Interviewer: The target is Immunity protein 35 domain-containing protein, from Rhodobacterales: MAEEQQTLTAEAIVDKAFDYFEKLVSRGKQLDGVLLEGLEPEDDGWIVSIGFNGRRYETSEPTSPSAMAALSGFGSKTTKTVREVRHFHLDKQGNFQRLT

The starting antibody Fv is: VH: QVQLQESGPGLVQPSQSLSITCTVSGFPHTSITIHWVRQSPGKGLEWLGVIFRKGYVYYNAAFISRLSISKDNSKSQVFFKMNSLQTNDTAIYFCVRLIDDGYYGTYWGQGTLVTVSA VL: DVLMTQTPLSLPVSLGDQASISCRSSQTLDISNELYRLEWYLQKPGQSPKLLIYKADNRYSGVPDRFSGSGSGTDFTLKISRVEAADLGVYYCFQKVYVKITFGGGTKLEIK

Backbone model:
């Protein structure tokens, strides 16, 4: 009765956003580094930002200059990761509105 | 009824890793949200991070490079790991369950003291 | 981050006195309908904090009615109408409007 205007807690909103992340973004894939990046209010709900490690690639350039690297005459290979973020717009009841 | 119990190492040397297990009992569901908080004389209460119902995490930015939280729902356990401890990481560490699903109550574990000294 | 400023840091009282503790946030806590997820806790030595007040003004189950919370926006108050020995300890305000919890610095309620 008094619960008709009930608003979900921040934790519940985030849990629903992760449900939508699994349905719309990962879609059965096992994505790496999945983290909540932020939670922001808006007039009629929430924006939940979820980040993950996207594309990885190797580079030959030094990541840290040092006397030992200079003496060896060798650059080192490193793996770089690009963070990707998706913004889930939910209403106050946690219903999905849009993904950006 | 609902209980949270931390199990940790007590004494840790600098640069070593800290592992704490939080065991949850008395709750009707094994998929719960657990926060981690520590308390120290110099910094008071500090929020460290949270693991959500589905196992996703959100960390305090100051700790993100050295903190890992995970869980095993089949054992009702949440695992806290923090690397590269220094003496200013000496604190009482708590796992905490907050009101987030229509139950009224906030449950703190008893806390586990972790002392970091050479 | 939402900074929580709690005053006073120490509050000496006699038993039976009224006590009043203030908590101020750096941002309004009325952004959502779960809005005043402002809580008050009491911590006794050697114990974990125990919840007293949730949503700024709701007493948790089993908390005596001599405890009351009030306030809105950025300014919140905990009052104890008649301090008893069992009420001594450190009081904290917490905000939980966002996932990251932030805490007041504490108020030690102690005998004069």
């Amino acid at each position: 009765m008094a619960e008709e205007q009930q608003t979900l807690t921040a934790e519940a909103i985030v849990d629903k956003a992760f449900d939508y992340f699994e349905k719309l973004v990962s879609r059965g894939k096992q994505l790496d580094g999945v983290l909540l990046e932020g939670l922001e209010p808006e007039d009629d709900g929430w924006i939940v930002s979820i980040g993950f490690n996207g594309r990885r690639y190797e580079t030959s350039e030094p990541t840290s200059p040092s006397a030992m690297a200079a003496l060896s005459g060798f650059g080192s290979k490193t793996t770089k990761t690009v963070r990707e973020v998706r913004h889930f717009h939910l209403d106050k009841q946690g219903n999905f509105q849009r993904l950006t | 009824q609902v209980q949270l119990q931390e199990s940790g190492p007590g004494l840790v040397q600098p640069s070593q890793s800290l592992s704490i297990t939080c065991t949850v009992s008395g709750f009707p569901h094994t998929s719960i949200t657990i926060h981690w908080v520590r308390q120290s004389p110099g910094k008071g209460l500090e929020w460290l991070g949270v693991i959500f119902r589905k196992g996703y995490v959100y960390y305090n930015a100051a700790f993100i490079s050295r903190l890992s939280i995970s869980k095993d729902n089949s054992k009702s356990q949440v695992f806290f790991k923090m690397n590269s401890l220094q003496t200013n990481d000496t604190a009482i560490y708590f796992c905490v369950r907050l009101i987030d699903d229509g139950y009224y109550g906030t449950y703190w574990g008893q806390g586990t003291l972790v002392t970091v000294s050479a | 981050d939402v900074l929580m400023t709690q005053t006073p840091l120490s509050l000496p009282v006699s038993l039976g006195d009224q006590a009043s503790i203030s908590c101020r946030s750096s941002q309004t806590l009325d952004i959502s309908n779960e809005l005043y997820r402002l809580e008050w806790y009491l911590q006794k030595p050697g114990q974990s904090p125990k919840l007293l007040i949730y949503k700024a003004d709701n007493r948790y189950s089993g908390v005596p009615d001599r405890f009351s919370g009030s306030g809105s926006g950025t300014d919140f108050t905990l009052k104890i109408s008649r301090v008893e020995a069992a009420d001594l300890g450190v009081y904290y305000c917490f905000q939980k409007v966002y996932v990251k919890i932030t805490f007041g610095g504490g108020t030690k309620l102690e005998i004069k």

Designer: All structures and outcomes here come from computational prediction, not from measurement.

Interviewer: Numbering sequentially along the heavy chain (HC) and light chain (LC), the first design has HC F52->I and HC Y58->K. In CDR-H2, F52 rests against target E11, V14 and L36, and Y58 against L36. What happens?

Designer: It is expected to be a much weaker binder, with no reliable pose. Removing both rings may uncover a hydrophobic patch, but their effects can't be separated.

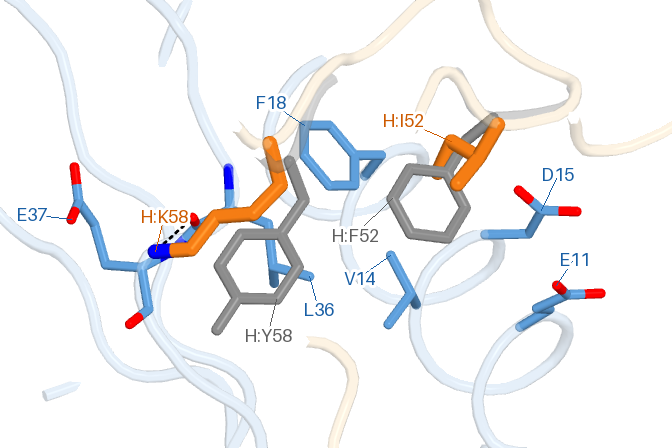
HC F52->I and Y58->K near target E11, V14 and L36, with old side chains gray, new ones orange and target residues blue. Each close-up shows one of several predicted models, with close polar atoms joined by dashes; the description keeps to bonds found in a majority of the models.

Interviewer: Next come HC T33->W, Y56->H, Y59->F and D100->S. T33 grazes target E11, Y56 contacts F18 and V34 and hydrogen-bonds to E22, Y59 meets L35, and D100 meets E11.

Designer: The computed outcome is essentially unchanged. W33 lies against target E11 and D15, hydrogen-bonding to D15. H56 keeps only F18, while F59 and S100 have no lasting contact. Gains and losses may cancel.

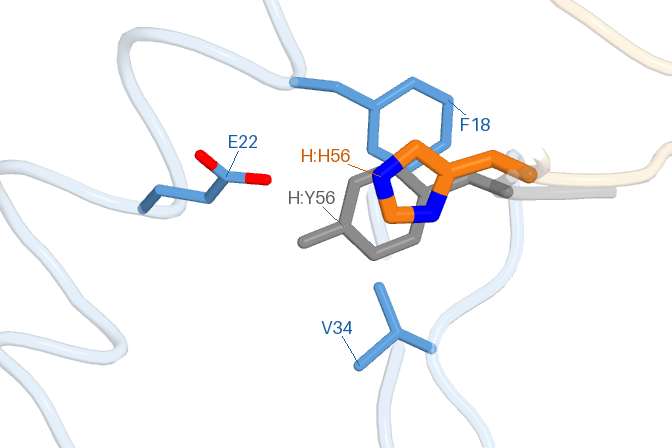
HC Y56->H beside target F18, E22 and V34.

Interviewer: What about HC Y58->R with LC N33->S? Y58 touches target L36, and N33, in CDR-L1, hydrogen-bonds to T7.

Designer: The pair is computed to be unfavorable, and its pose is uncertain. A charge may suit the leucine poorly, or the shorter serine may miss T7.

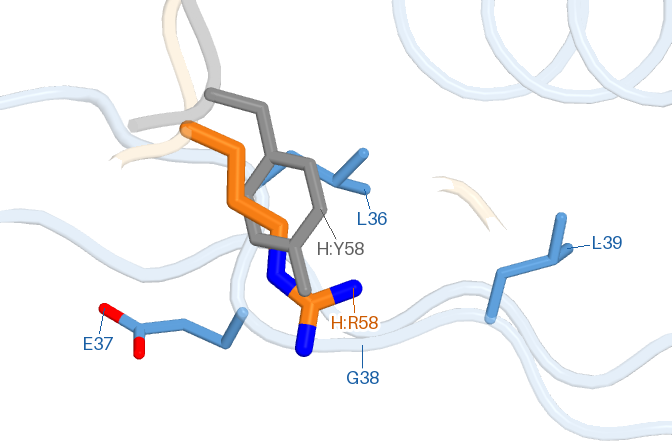
HC Y58->R near target L36, E37 and L39.

Interviewer: And HC Y59->T with LC R37->Y? The tyrosine sits against target L35, and the arginine just brushes T9.

Designer: That design is expected to be a weaker binder than the start. No dependable pose emerges, so the contacts can't tell us which substitution is responsible.

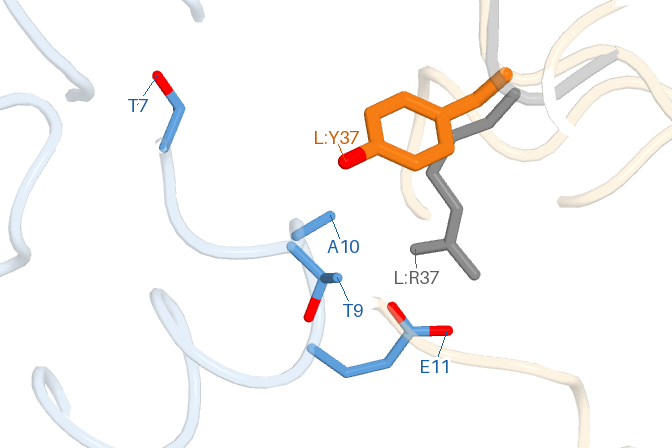
LC R37->Y laid onto the earlier design's pose, near target T7, T9 and E11.

Interviewer: Suppose HC Y58->I is made alone, replacing the ring beside target L36.

Designer: It is computed to be strongly unfavorable, leaving the placement unresolved. Hydrophobicity alone is evidently insufficient. Isoleucine branches close to the backbone, which may fit badly here.

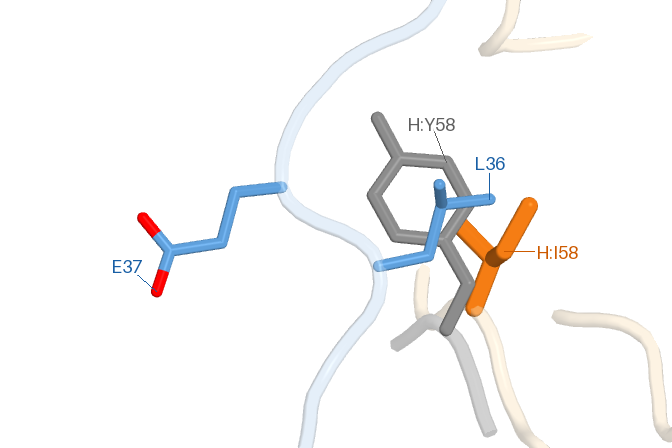
HC Y58->I beside target L36 and E37.

Interviewer: How does HC F52->K fare, where the ring spans target E11, V14 and L36?

Designer: We expect a far weaker binder, and no trustworthy pose appears. Lysine could in principle pair with E11, but it probably can't replace a broad nonpolar face against V14 and L36.

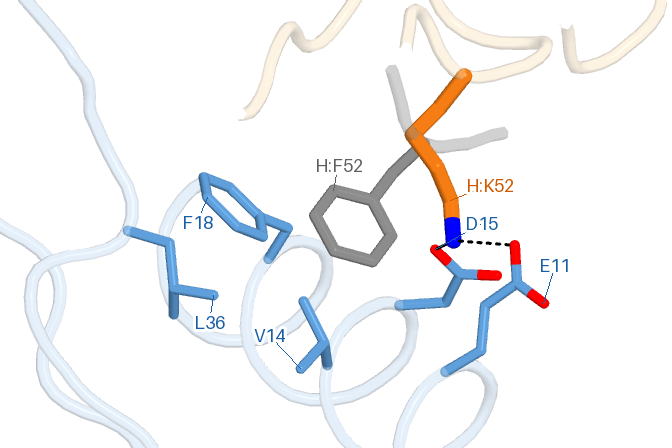
HC F52->K among target E11, V14, D15 and L36.

Interviewer: Now LC E34->N, in CDR-L1, where the glutamate leans on target T7.

Designer: This is computed to be favorable and becomes the running best. N34 only skims target T7 and L8, so contacts don't explain the gain. Shedding a negative charge near an acidic target might help in this setting.

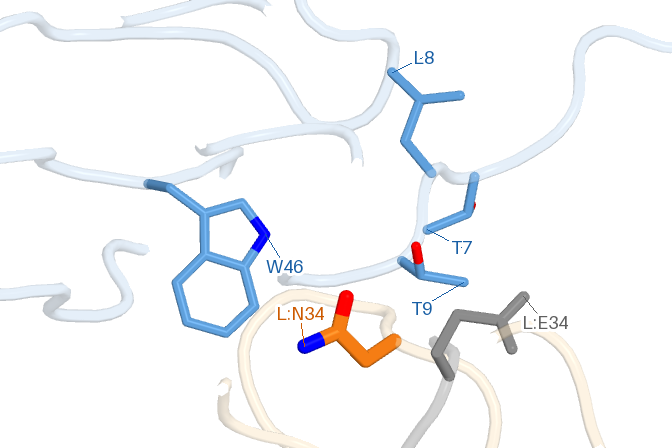
LC E34->N near target T7, L8 and T9.

Interviewer: On that background come HC S31->G and T33->W, in CDR-H1. S31 has no stable contact, and T33 lightly touches target D15.

Designer: The design is expected to be a stronger binder, and both substitutions carry forward. W33 covers target E11, A12 and D15, hydrogen-bonding to D15, and HC R53 gains a backbone hydrogen bond with D15. G31 makes no steady contact. The indole may help by covering more helix, though glycine could also reshape the loop.

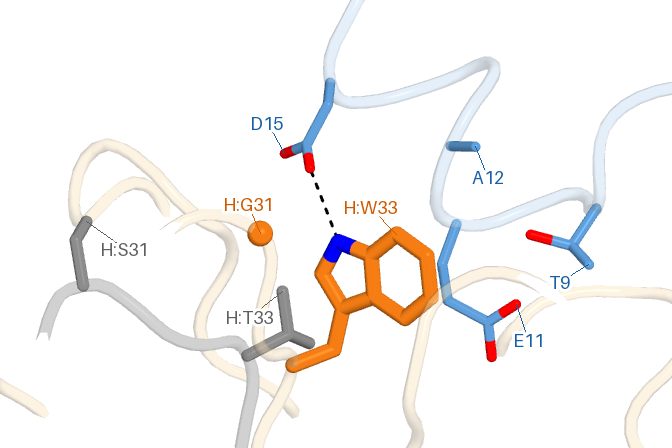
HC T33->W and S31->G near target E11, A12 and D15.

Interviewer: LC I31 nestles against target P41 and W46. What does I31->V do?

Designer: It is computed to be neutral, so the running best stands. Valine reaches the same residues, suggesting that isoleucine's extra carbon adds little.

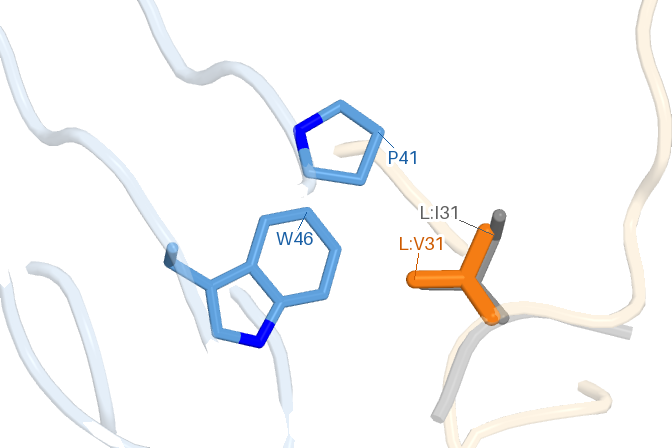
LC I31->V against target P41 and W46.

Interviewer: Then HC F52->D with LC Y98->D. F52 covers target E11, V14 and L36, while Y98, in CDR-L3, contacts P41 and W46.

Designer: Together they are computed to be highly unfavorable, with no settled pose. Each puts a small charged group where a ring met nonpolar surface, and D52 could also repel target E11. Either might account for the loss.

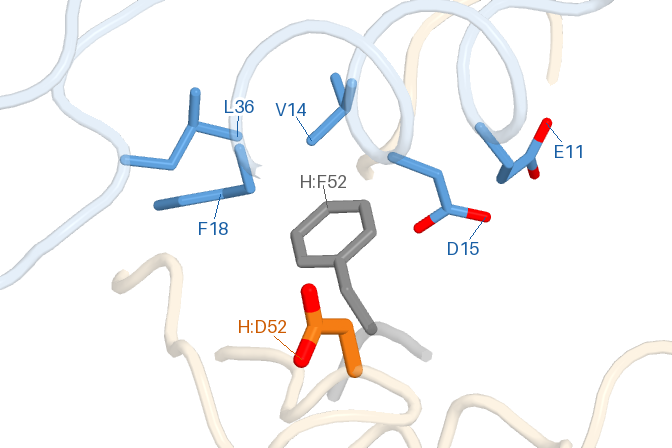
HC F52->D near target E11, V14, D15 and L36.

Interviewer: What if HC Y58->A trims the side chain next to target L36?

Designer: Expected binding is about level with the running best, which stays. A58 still touches L36, and HC F52 picks up target F18. So the ring seems dispensable on this background. Isoleucine's trouble may have been shape, and charge may have hurt lysine and arginine, though neither was tried alone.

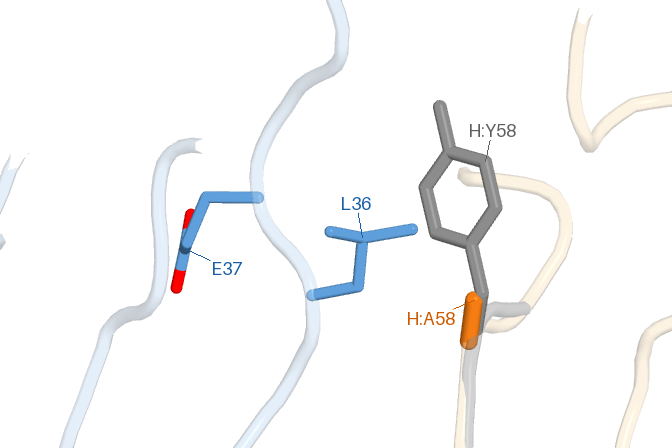
HC Y58->A beside target L36 and E37.

Interviewer: Consider HC Y56->K, L98->T and D100->E with LC I31->D. Y56 contacts target F18 and V34 and hydrogen-bonds to E22. In CDR-H3, L98 meets E11, and D100 grazes T9 and A12. LC I31 rests on P41 and W46.

Designer: A much weaker binder is expected, without a credible pose. Several nonpolar contacts are traded for polar or charged groups at once, a plausible cause that singles out no position.

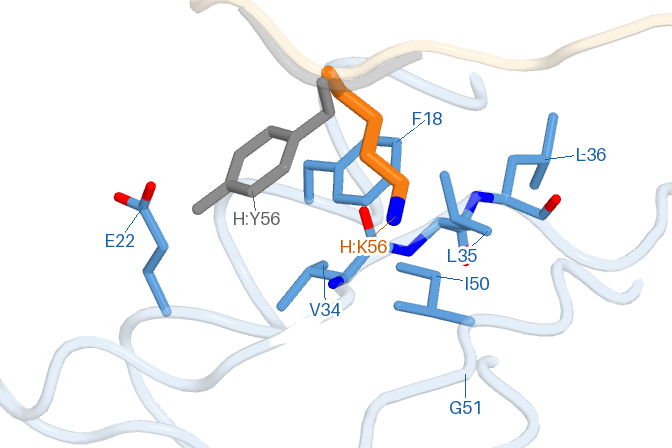
HC Y56->K laid onto the earlier design's pose, near target F18, E22 and V34.

Interviewer: Next are HC W33->T and V57->P with LC N34->E and V97->R. W33 covers target E11, A12 and D15, hydrogen-bonding to D15, and V57 makes a backbone-to-backbone hydrogen bond with L36. LC N34 now has no persistent contact, and V97 brushes A10 and W46.

Designer: The combination is computed to be favorable and becomes the running best, restoring two starting residues along the way. P57 keeps the backbone bond and adds contact with target L35. T33 touches only E11, E34 has no steady partner, and LC R97 skims A10, P41 and W46. HC F52 gains F18, while HC R53 loses its backbone bond to D15 and LC I31 loses P41.

Proline may stiffen CDR-H2 against the target strand, but no substitution is isolated. Neither HC W33 nor LC N34 appears essential.

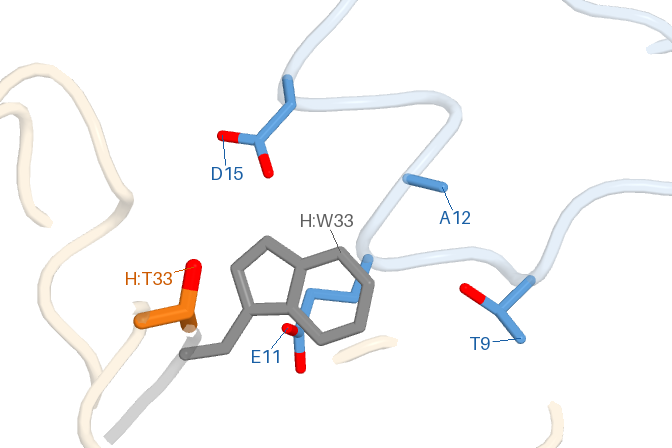
HC W33->T near target E11, A12 and D15.

Interviewer: What about LC Y36->K? That CDR-L1 tyrosine has no regular contact with the target.

Designer: It is expected to give a stronger binder and is carried forward. K36 makes no steady contact either, but HC D100 now hydrogen-bonds to target T9 and presses against T9 and E11. The effect looks indirect, perhaps through a shift in CDR-H3 or a better charge balance.

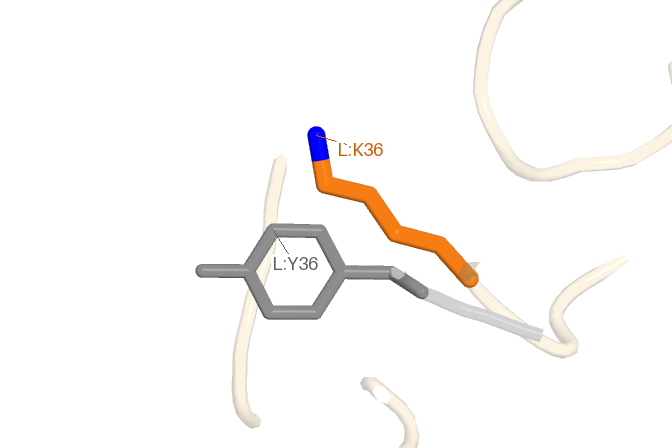
LC Y36->K, with no target residue close enough to be drawn.

Interviewer: LC S32 sits against target T7. How does S32->Y compare?

Designer: The computed result is little different, and the running best stays. Y32 reaches target T7, L8, W46 and K92, hydrogen-bonding to W46 and the L8 backbone. HC T33, F52 and R53 gain interactions with D15, but F52 loses L36, and HC K54 loses packing on D19 and E22. Gains at one edge seem to be paid for at the other.

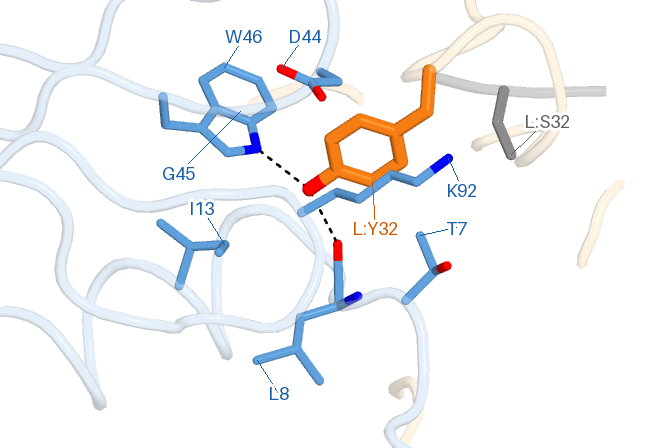
LC S32->Y, with the old binder laid onto the new pose, near target T7, L8, W46 and K92.

Interviewer: Now HC Y56->R, P57->Y, Y58->K and D100->K. Y56 contacts target F18, E22 and V34, P57 meets L35 and bonds to the L36 backbone, and Y58 touches L36. D100 hydrogen-bonds to T9 and sits near the like-charged E11.

Designer: This is computed to be very unfavorable, and the pose is indeterminate. Positive charge might seem suited to an acidic target, but rebuilding this stretch of CDR-H2 probably disrupts its nonpolar fit. Any benefit from removing the repulsion with E11 can't be seen.

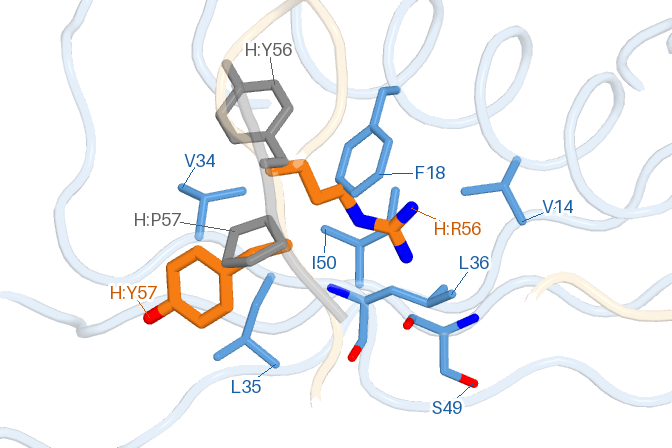
HC Y56->R and P57->Y laid onto the earlier design's pose, near target F18, V34, L35 and L36.

Interviewer: And LC S32->G, removing the side chain that touches target T7?

Designer: Expected binding hardly moves, so the substitution isn't kept. G32 just grazes target K92, and LC I31 loses its backbone hydrogen bond there. HC T33 gains a hydrogen bond to E11, and LC R97 settles against W46. With tyrosine also neutral, this position appears tolerant.

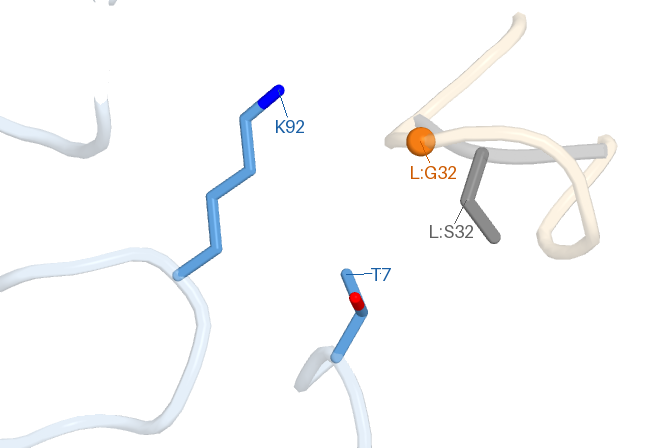
LC S32->G near target T7 and K92.

Interviewer: Which design is best overall?

Designer: The one that adds LC Y36->K to the retained HC S31->G, HC V57->P and LC V97->R. It is expected to be a much stronger binder than the start, with a confidently predicted interface: VH: QVQLQESGPGLVQPSQSLSITCTVSGFPHTGITIHWVRQSPGKGLEWLGVIFRKGYPYYNAAFISRLSISKDNSKSQVFFKMNSLQTNDTAIYFCVRLIDDGYYGTYWGQGTLVTVSA VL: DVLMTQTPLSLPVSLGDQASISCRSSQTLDISNELKRLEWYLQKPGQSPKLLIYKADNRYSGVPDRFSGSGSGTDFTLKISRVEAADLGVYYCFQKRYVKITFGGGTKLEIK

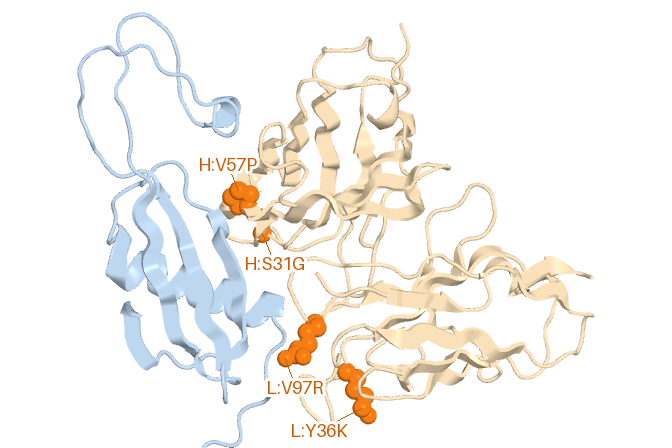
The final complex, with the target pale blue, the binder pale orange and side chains that differ from the start as orange spheres.

Interviewer: So what does this target want from a binder?

Designer: The predictions favor an interface centered on CDR-H2. Aromatic HC F52 covers target E11, V14, F18 and L36, and HC Y56 contacts F18 and V34 while hydrogen-bonding to E22. HC P57 meets L35 and pairs with the L36 backbone, and HC position 58 accepts tyrosine or alanine.

Positive and polar groups meet the acidic helix. HC R53 forms a salt bridge with target D15, HC K54 with D19 and E22, and HC R97 with E11, which also hydrogen-bonds to HC H35. HC D100 bonds to T9. These roles come from the modelled contacts, without individual tests.

On the light chain, the predictions favor isoleucine or valine at position 31 beside target W46, a ring at 98 against P41 and W46, and lysine at 36, which seems to act indirectly. They argue against replacing HC F52 with lysine, putting isoleucine at HC 58, or swapping several nonpolar contacts for charges, even on so acidic a target.